The target was a ChrR-like cupin domain-containing protein from Pseudomonadota, possibly a single domain of it. Its site combined a loop near the N-terminus, a stretch of strands and loops, and a helix near the C-terminus, with many acidic side chains among the hydrophobic ones.

Target sequence: MTQFCFDDSRIRWQALPDIAHLHYSILDIDRTNRIIDVLFKLAAGRRIVLHRHKVLNKTFVVQGEHRLYEATGELMEARGAGTYTVSEPADKPHSEGGGDQDAIVLFSIRGSDGVLYEILDDEMNPVGELSWQDFIDLYQAQTQA

The starting design was a helical minibinder of 69 residues: MEETVEILKEILENIEYMTLPELINAMLFLIRIAVRAKKNDPELYRLAKRVYEEVREERKIKRARREQQ

Predicted complex (target, then binder):
Amino acid sequence: MTQFCFDDSRIRWQALPDIAHLHYSILDIDRTNRIIDVLFKLAAGRRIVLHRHKVLNKTFVVQGEHRLYEATGELMEARGAGTYTVSEPADKPHSEGGGDQDAIVLFSIRGSDGVLYEILDDEMNPVGELSWQDFIDLYQAQTQA
Amino acid sequence: MEETVEILKEILENIEYMTLPELINAMLFLIRIAVRAKKNDPELYRLAKRVYEEVREERKIKRARREQQ
């Protein structure tokens, strides 16, 4: 029996290849309401850096298994396709990735045009940020291609 | 690729030609390198942090130039 398989042939995937082979496609940036809608493709067997949410994130798993990990590397949660999650801004960090196959997850990032994610080292010290302006830069490059 | 140091030097040498998406990718990559190197390779840690700051500065420069157009 064939399982559901999301047809991504209409998605213009962009790559951040040195970040765990992450792919993304920004669907919309709503400056008035401070909402970014973006698809992330999280590679099978890979994890992106430890981070915490500085803003509201609403996520929907389109395909695969969205795995979240504690700072220790221990599996915190595995979200299967069809899972909708509302994640308030929180101090508890995580890393995330795909499962046995790539995970496709819709992220709706809401509520600020400043810092959206804070990136941490293994000692829980802030070492970087991902911001609204970074997503603007990525989106402009995506639309010019 | 055996030498992470060579990759970091290559970023520095080519930083002016990198696009904003490439700079964002480099920033995130450099954070990962710094986190992995912190306890076991202090020279690599220091280099990664230095290159990270150069990438951040170049991002500011490129953003400013784009907004003037």

Every structure and change in binding described here came from computer prediction, with nothing measured.

The first design, with arginine in place of the binder's Lys38, was built from the starting sequence and was predicted to be a much weaker binder. The lysine, on helix 2, had formed salt bridges with the target's Asp121 and Glu123. Arginine kept the charge, yet the complex could not be modelled reliably, and the contacts did not explain why.

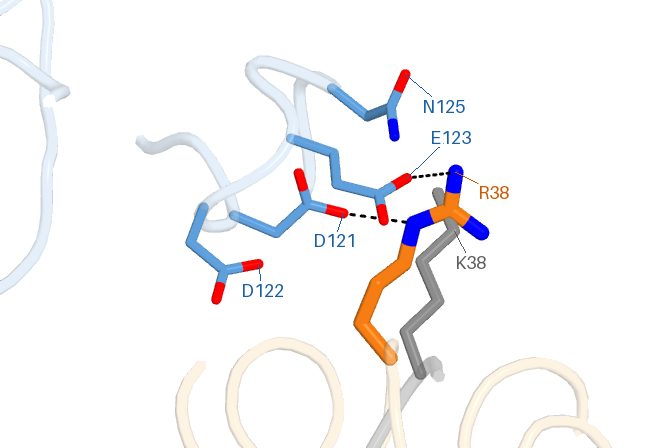
Arginine in place of Lys38 near the target's Asp121 and Glu123, with the old side chain gray, the new one orange and target residues blue. The close-ups each come from a single predicted structure, whose polar contacts are dashed; the discussion ignores those that don't recur across predictions.

With tyrosine in place of Leu20, the next design bound far more weakly than the starting one in the prediction. The leucine, also on helix 2, had rested against the target's Asp137. No trustworthy placement emerged for the variant, perhaps because the ring was too bulky.

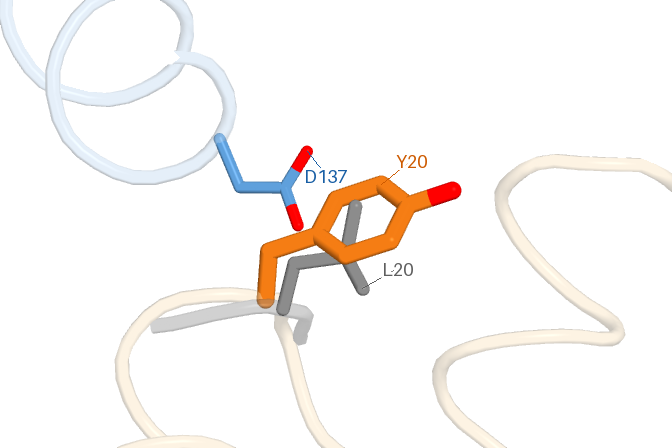
Tyrosine in place of Leu20, overlaid on the earlier pose beside the target's Asp137.

A design with asparagine in place of Arg59 was predicted to bind the target much worse. From helix 3, the arginine had made a salt bridge with the target's Asp134. Short, neutral asparagine could not supply that pairing, which may be why the binder's position became uncertain.

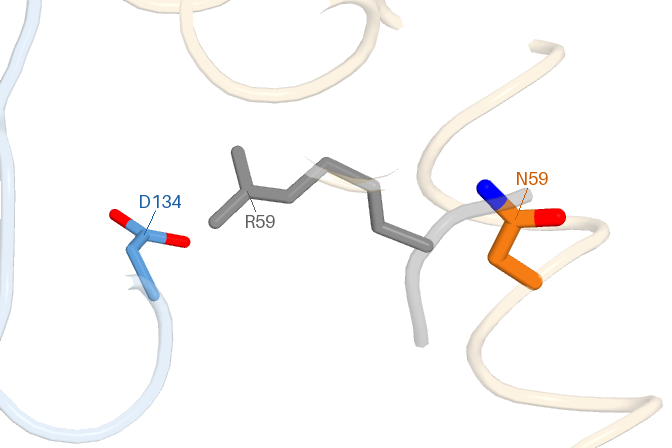
Asparagine in place of Arg59, overlaid on the earlier pose beside the target's Asp134.

Lysine in place of Arg59 made the binder stickier toward the target in the model, and this became the working design. The salt bridge with the target's Asp134 persisted. Lysine offered positive charge on a long, flexible arm, although the unchanged contact left its advantage over arginine unexplained.

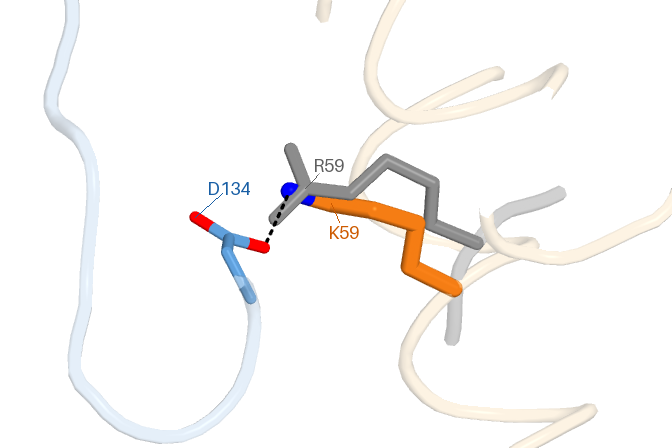
Lysine in place of Arg59, with the target's Asp134.

With serine in place of both Arg32 and Arg66, predicted recognition of the target deteriorated, so the working design stayed. The binder's Arg32 had hydrogen-bonded to the backbone of the target's Asp18, a residue that serine only grazed. On helix 3, Arg66 had made a salt bridge with the target's Asp137 and a hydrogen bond with its Gln140, and serine reached neither. Either shortening could have been responsible.

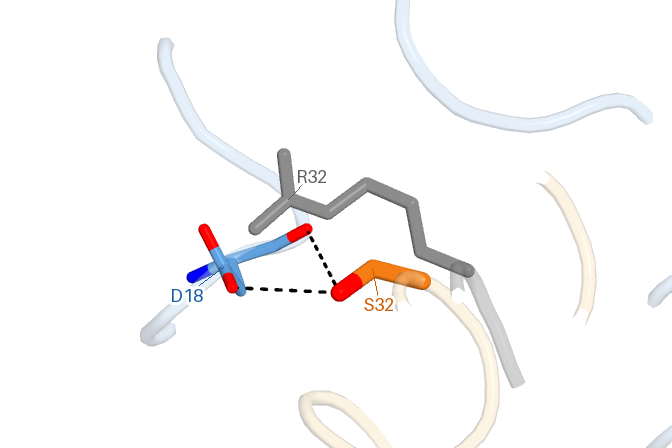
Serine in place of Arg32, with the target's Asp18.

Tyrosine in place of Ile24 and tryptophan in place of Lys38, built together into the working design, gave a far weaker predicted binder with no dependable pose. The isoleucine had fitted against Asp134 and Leu138 on the target's helix. Crowding there was a plausible cause, as was removing the charge that faced the target's Asp121 and Glu123.

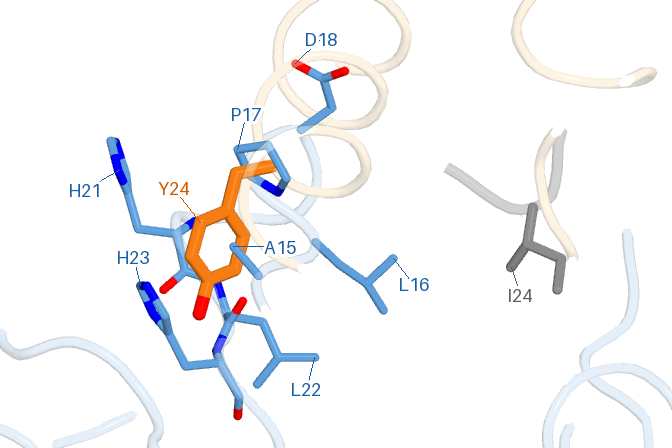
Tyrosine in place of Ile24, overlaid on the earlier pose with target residues Ala15 to Asp18 and His21 to His23.

Threonine in place of Ile24 bound more weakly than the working design in the model. It still touched the target's Asp134 and Leu138 and added a hydrogen bond to Asp137, while the binder's Asn25 lost contacts with the target's Leu16 and Asp18. The new bond apparently did not make up for a smaller, more polar side chain beside a leucine.

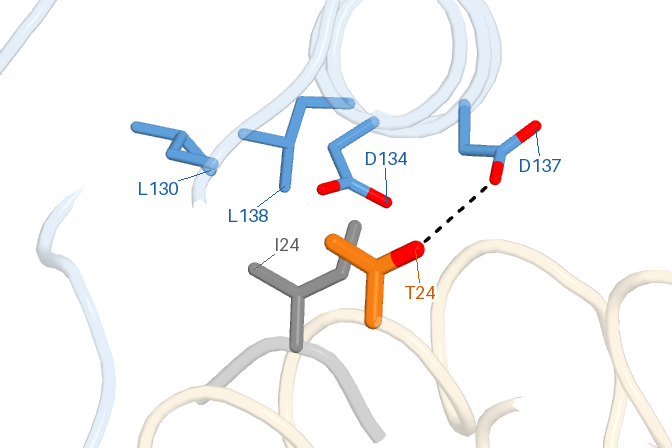
Threonine in place of Ile24, with the target's Leu130, Asp134, Asp137 and Leu138.

The design with phenylalanine in place of Leu28 and glutamine in place of Glu58 was predicted to bind much better, and it became the working design. The leucine, midway along helix 2, had touched the target's Leu16 and Ile19. The ring reached the target's Ile19, Val49, Ile119 and Leu130, suggesting that it filled a hydrophobic hollow more completely. Binder position 58 made no lasting contact before or after, but shedding a negative charge near an acidic site could also have helped.

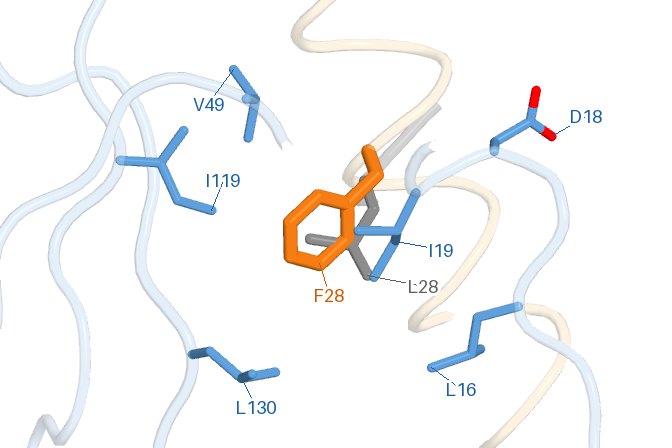
Phenylalanine in place of Leu28, with the target's Leu16, Asp18, Ile19, Val49, Ile119 and Leu130.

Histidine in place of Arg63 left the binder far less sticky in the prediction and was dropped. The arginine, on helix 3, had lain against the target's Gln133 and formed salt bridges with its Asp134 and Asp137. Histidine still touched Gln133 and hydrogen-bonded to Asp137, but the salt bridges vanished. A shorter, mostly neutral side chain seemed a poor match for these carboxylates.

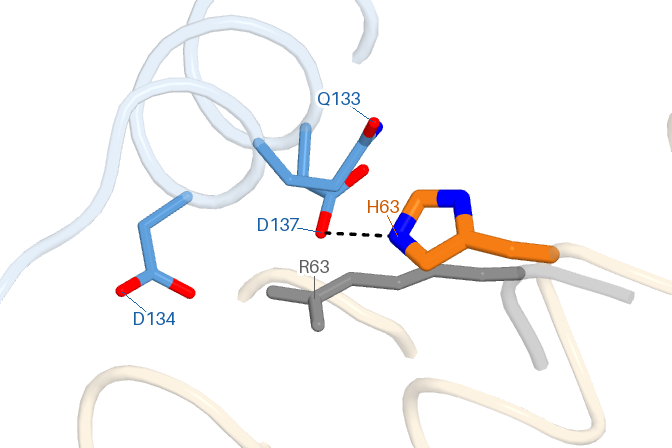
Histidine in place of Arg63, with the target's Gln133, Asp134 and Asp137.

With leucine in place of Ile24, tyrosine in place of Phe29, glutamate in place of Arg36 and arginine in place of Lys38, predicted recognition improved, and the working design took on all four. The leucine added the target's Asp137 to the existing contacts with its Asp134 and Leu138. Tyrosine leaned on the target's Asp18 as phenylalanine had, and binder position 36 stayed out of the interface. The arginine kept the salt bridges with the target's Asp121 and Glu123 and also nestled against those residues. No substitution could be credited individually, but since arginine at 38 had fared badly in the starting design, its effect appeared to depend on the surrounding sequence.

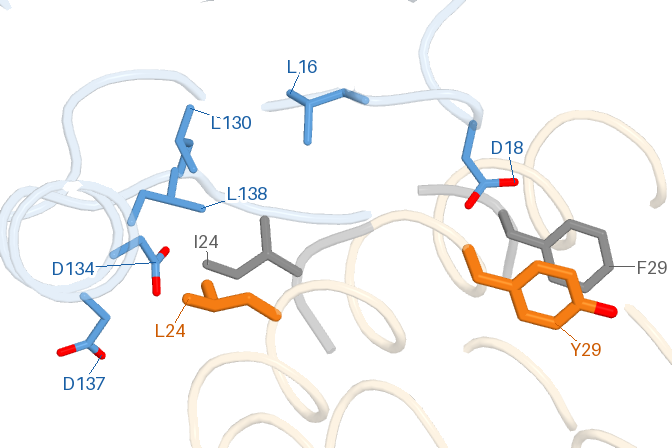
Leucine in place of Ile24 and tyrosine in place of Phe29, with the target's Leu16, Asp18, Leu130, Asp134, Asp137 and Leu138.

Built from that working design, a variant with valine in place of Met27, tyrosine in place of Phe28, and serine in place of both Ala34 and Lys49 was a much weaker predicted binder. The binder shifted on the target. Its positions 27 and 34 lost touch with the target's Asp134 and Val127, respectively, and position 49 lost a faint contact with the target's Pro126. The tyrosine met the target's Asp18, Ile19 and Ile119, leaving Leu16 and Leu130. Its hydroxyl may have suited the hollow poorly, though the other substitutions clouded that reading.

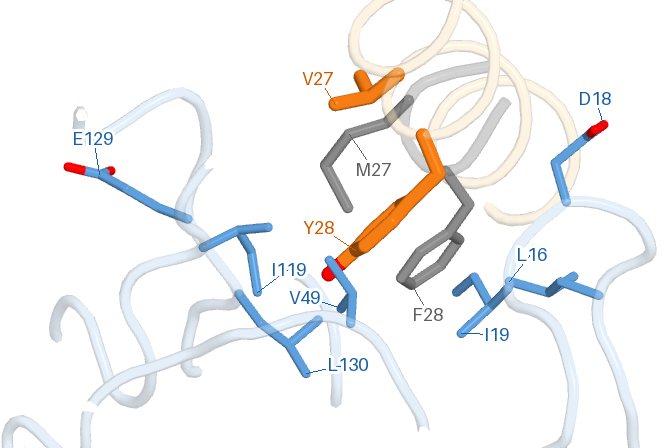
Tyrosine in place of Phe28 and valine in place of Met27, with target residues including Leu16, Ile19, Ile119 and Leu130.

With alanine in place of Arg56 and lysine in place of Arg66, modelled binding was far weaker than in the working design. Alanine gave up a salt bridge from helix 3 to the target's Glu129. Lysine kept the hydrogen bond to the target's Gln140 but lost the salt bridge to its Asp137, so retaining the charge had not preserved the pairing.

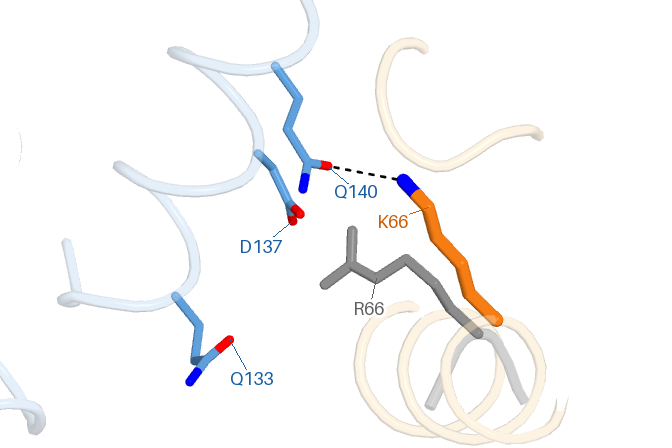
Lysine in place of Arg66, with the target's Gln133, Asp137 and Gln140.

A design with asparagine in place of Leu24, Arg38 and Lys59, plus tyrosine in place of Arg63, was predicted to bind much worse and could not be docked with any certainty. It removed hydrophobic contact with the target's Leu138 along with the charges facing its Asp121, Glu123, Asp134 and Asp137. Those combined losses probably left too little to hold the binder in position.

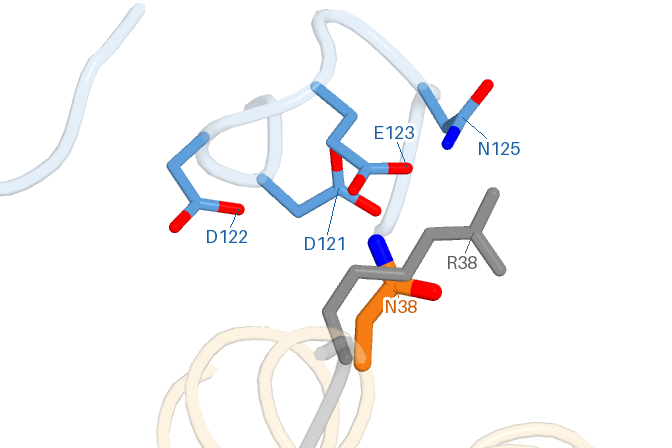
Asparagine in place of Arg38, overlaid on the earlier pose with the target's Asp121, Asp122, Glu123 and Asn125.

Leucine in place of Arg66 made the binder much less sticky in the model. With no charge or side-chain hydrogen-bond donor, it let go of the target's Asp137 and Gln140. The binder's Leu20 and Leu24 also lost contacts with the target's helix, suggesting that the arginine had steadied this whole edge.

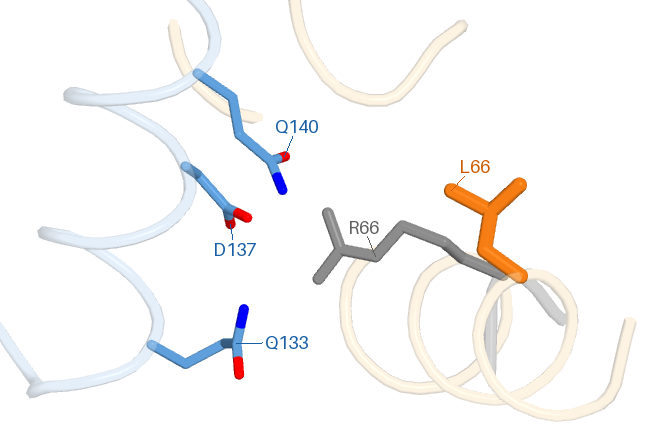
Leucine in place of Arg66, with the target's Gln133, Asp137 and Gln140.

With lysine in place of Arg38 and histidine in place of Tyr45, predicted recognition deteriorated sharply and no credible complex emerged. The tyrosine, on helix 3, had hydrogen-bonded to the target's Asp121 and lain against its Val127. Lysine at 38 had served in earlier designs, so suspicion fell on the shorter histidine, although the two effects were not separated.

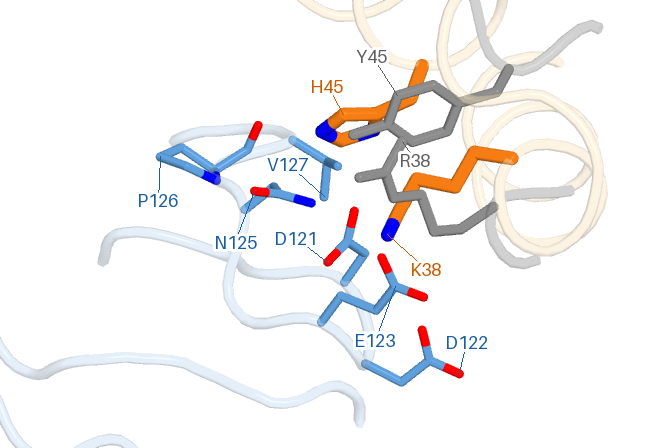
Lysine in place of Arg38 and histidine in place of Tyr45, overlaid on the earlier pose with target residues Asp121 to Glu123 and Asn125 to Val127.

Arginine in place of Met27, built into the working design, gave a far weaker predicted binder. Methionine had simply rested against the target's Asp134, whereas arginine formed salt bridges with it and with Glu129. However, the binder's Leu20, Leu24 and Arg66 all lost their contacts with the target's Asp137. The new pairings seemed to come at the expense of a better arrangement.

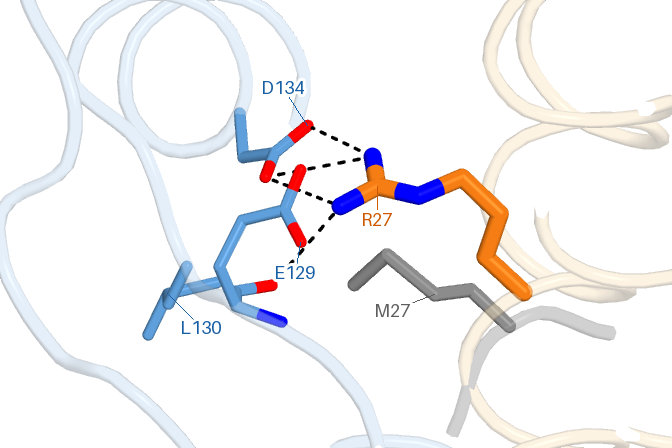
Arginine in place of Met27, with the target's Glu129, Leu130 and Asp134.

Glutamine in place of Leu20, methionine in place of Leu24, valine in place of Phe28 and alanine in place of Arg56 together bound far more weakly than the working design in the prediction. The pose was unreliable. Shrinking the ring that had met the target's Leu16, Ile19 and Leu130 was one likely cost, and removing the charge opposite its Glu129 was another. The altered leucines had both lined the target's helix and could have contributed.

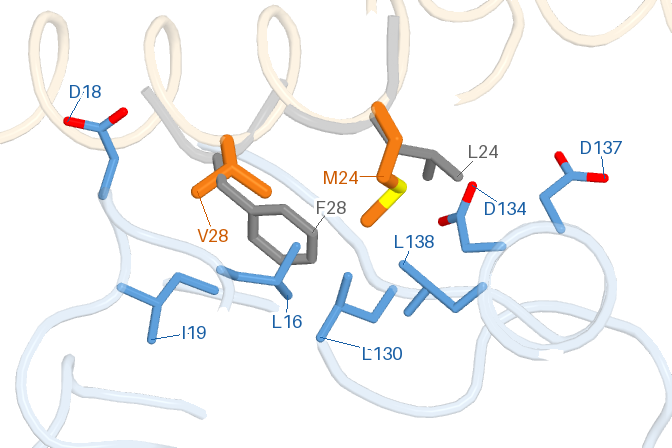
Valine in place of Phe28 and methionine in place of Leu24, with target residues including Leu16, Ile19, Leu130 and Leu138.

The design with isoleucine in place of Leu20, alanine in place of Glu57, tyrosine in place of Lys59 and leucine in place of Arg66 was predicted to bind worse. Isoleucine still touched the target's Asp137, and binder position 57 remained out of contact. Tyrosine traded the salt bridge for hydrogen bonds to the target's Asp134, Asp137 and Gln133 backbone, while leucine again made no lasting contact. The loss was milder than with leucine at 66 alone, hinting that the other substitutions partly compensated.

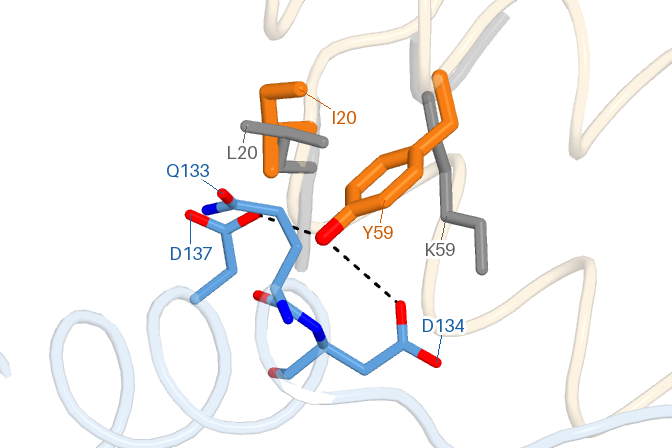
Tyrosine in place of Lys59 and isoleucine in place of Leu20, with the target's Gln133, Asp134 and Asp137.

Tyrosine in place of Arg66 rendered the binder far less sticky in the model. Despite its hydroxyl, it held neither the target's Asp137 nor its Gln140, and the binder's Leu20 and Leu24 again lost contacts with that helix. The position appeared to need arginine's combination of reach and charge.

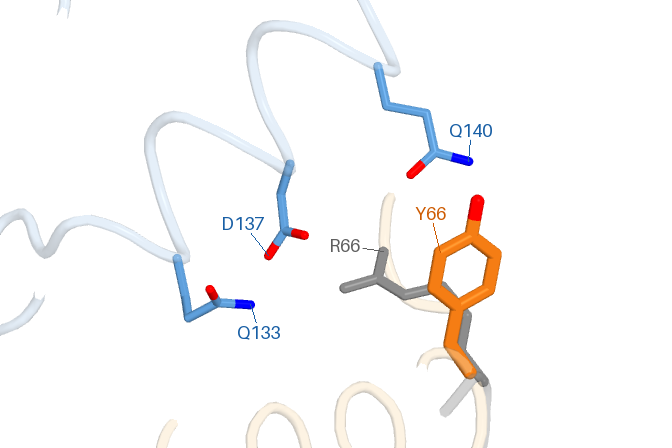
Tyrosine in place of Arg66, with the target's Gln133, Asp137 and Gln140.

The best design overall was therefore the working design carrying Leu24, Phe28, Tyr29, Glu36, Arg38, Gln58 and Lys59. It was predicted to bind far better than the starting design, with a confidently modelled interface.

Final sequence: MEETVEILKEILENIEYMTLPELLNAMFYLIRIAVEARKNDPELYRLAKRVYEEVREQKKIKRARREQQ

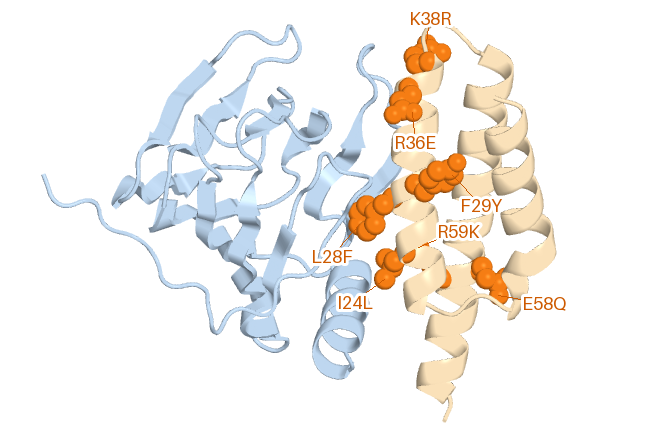
The whole final complex, with the target pale blue, the binder pale orange and side chains that differ from the start as orange spheres.

For this target, the predictions favored a hydrophobic center bordered by long, positive side chains. On binder helix 2, that meant phenylalanine at 28 against the target's Leu16, Ile19 and Leu130, leucines at 20 and 24 and methionine at 27 along the target's helix, and Ile31 over the target's Ile119 and Val127. Around them, the binder's Arg32 paired with the target's Asp18, and its Arg38 and Tyr45 held the target's Asp121 loop. On helix 3, the preferred set was Arg56 facing the target's Glu129, Lys59 facing its Asp134, and Arg63 and Arg66 converging on its Asp137.

The predictions argued against neutral replacements for those basic residues, tyrosine at 20, polar side chains at 24 and arginine at 27. Extra hydrogen bonds or salt bridges did not pay when existing contacts were lost, and even exchanges between lysine and arginine depended on position and context.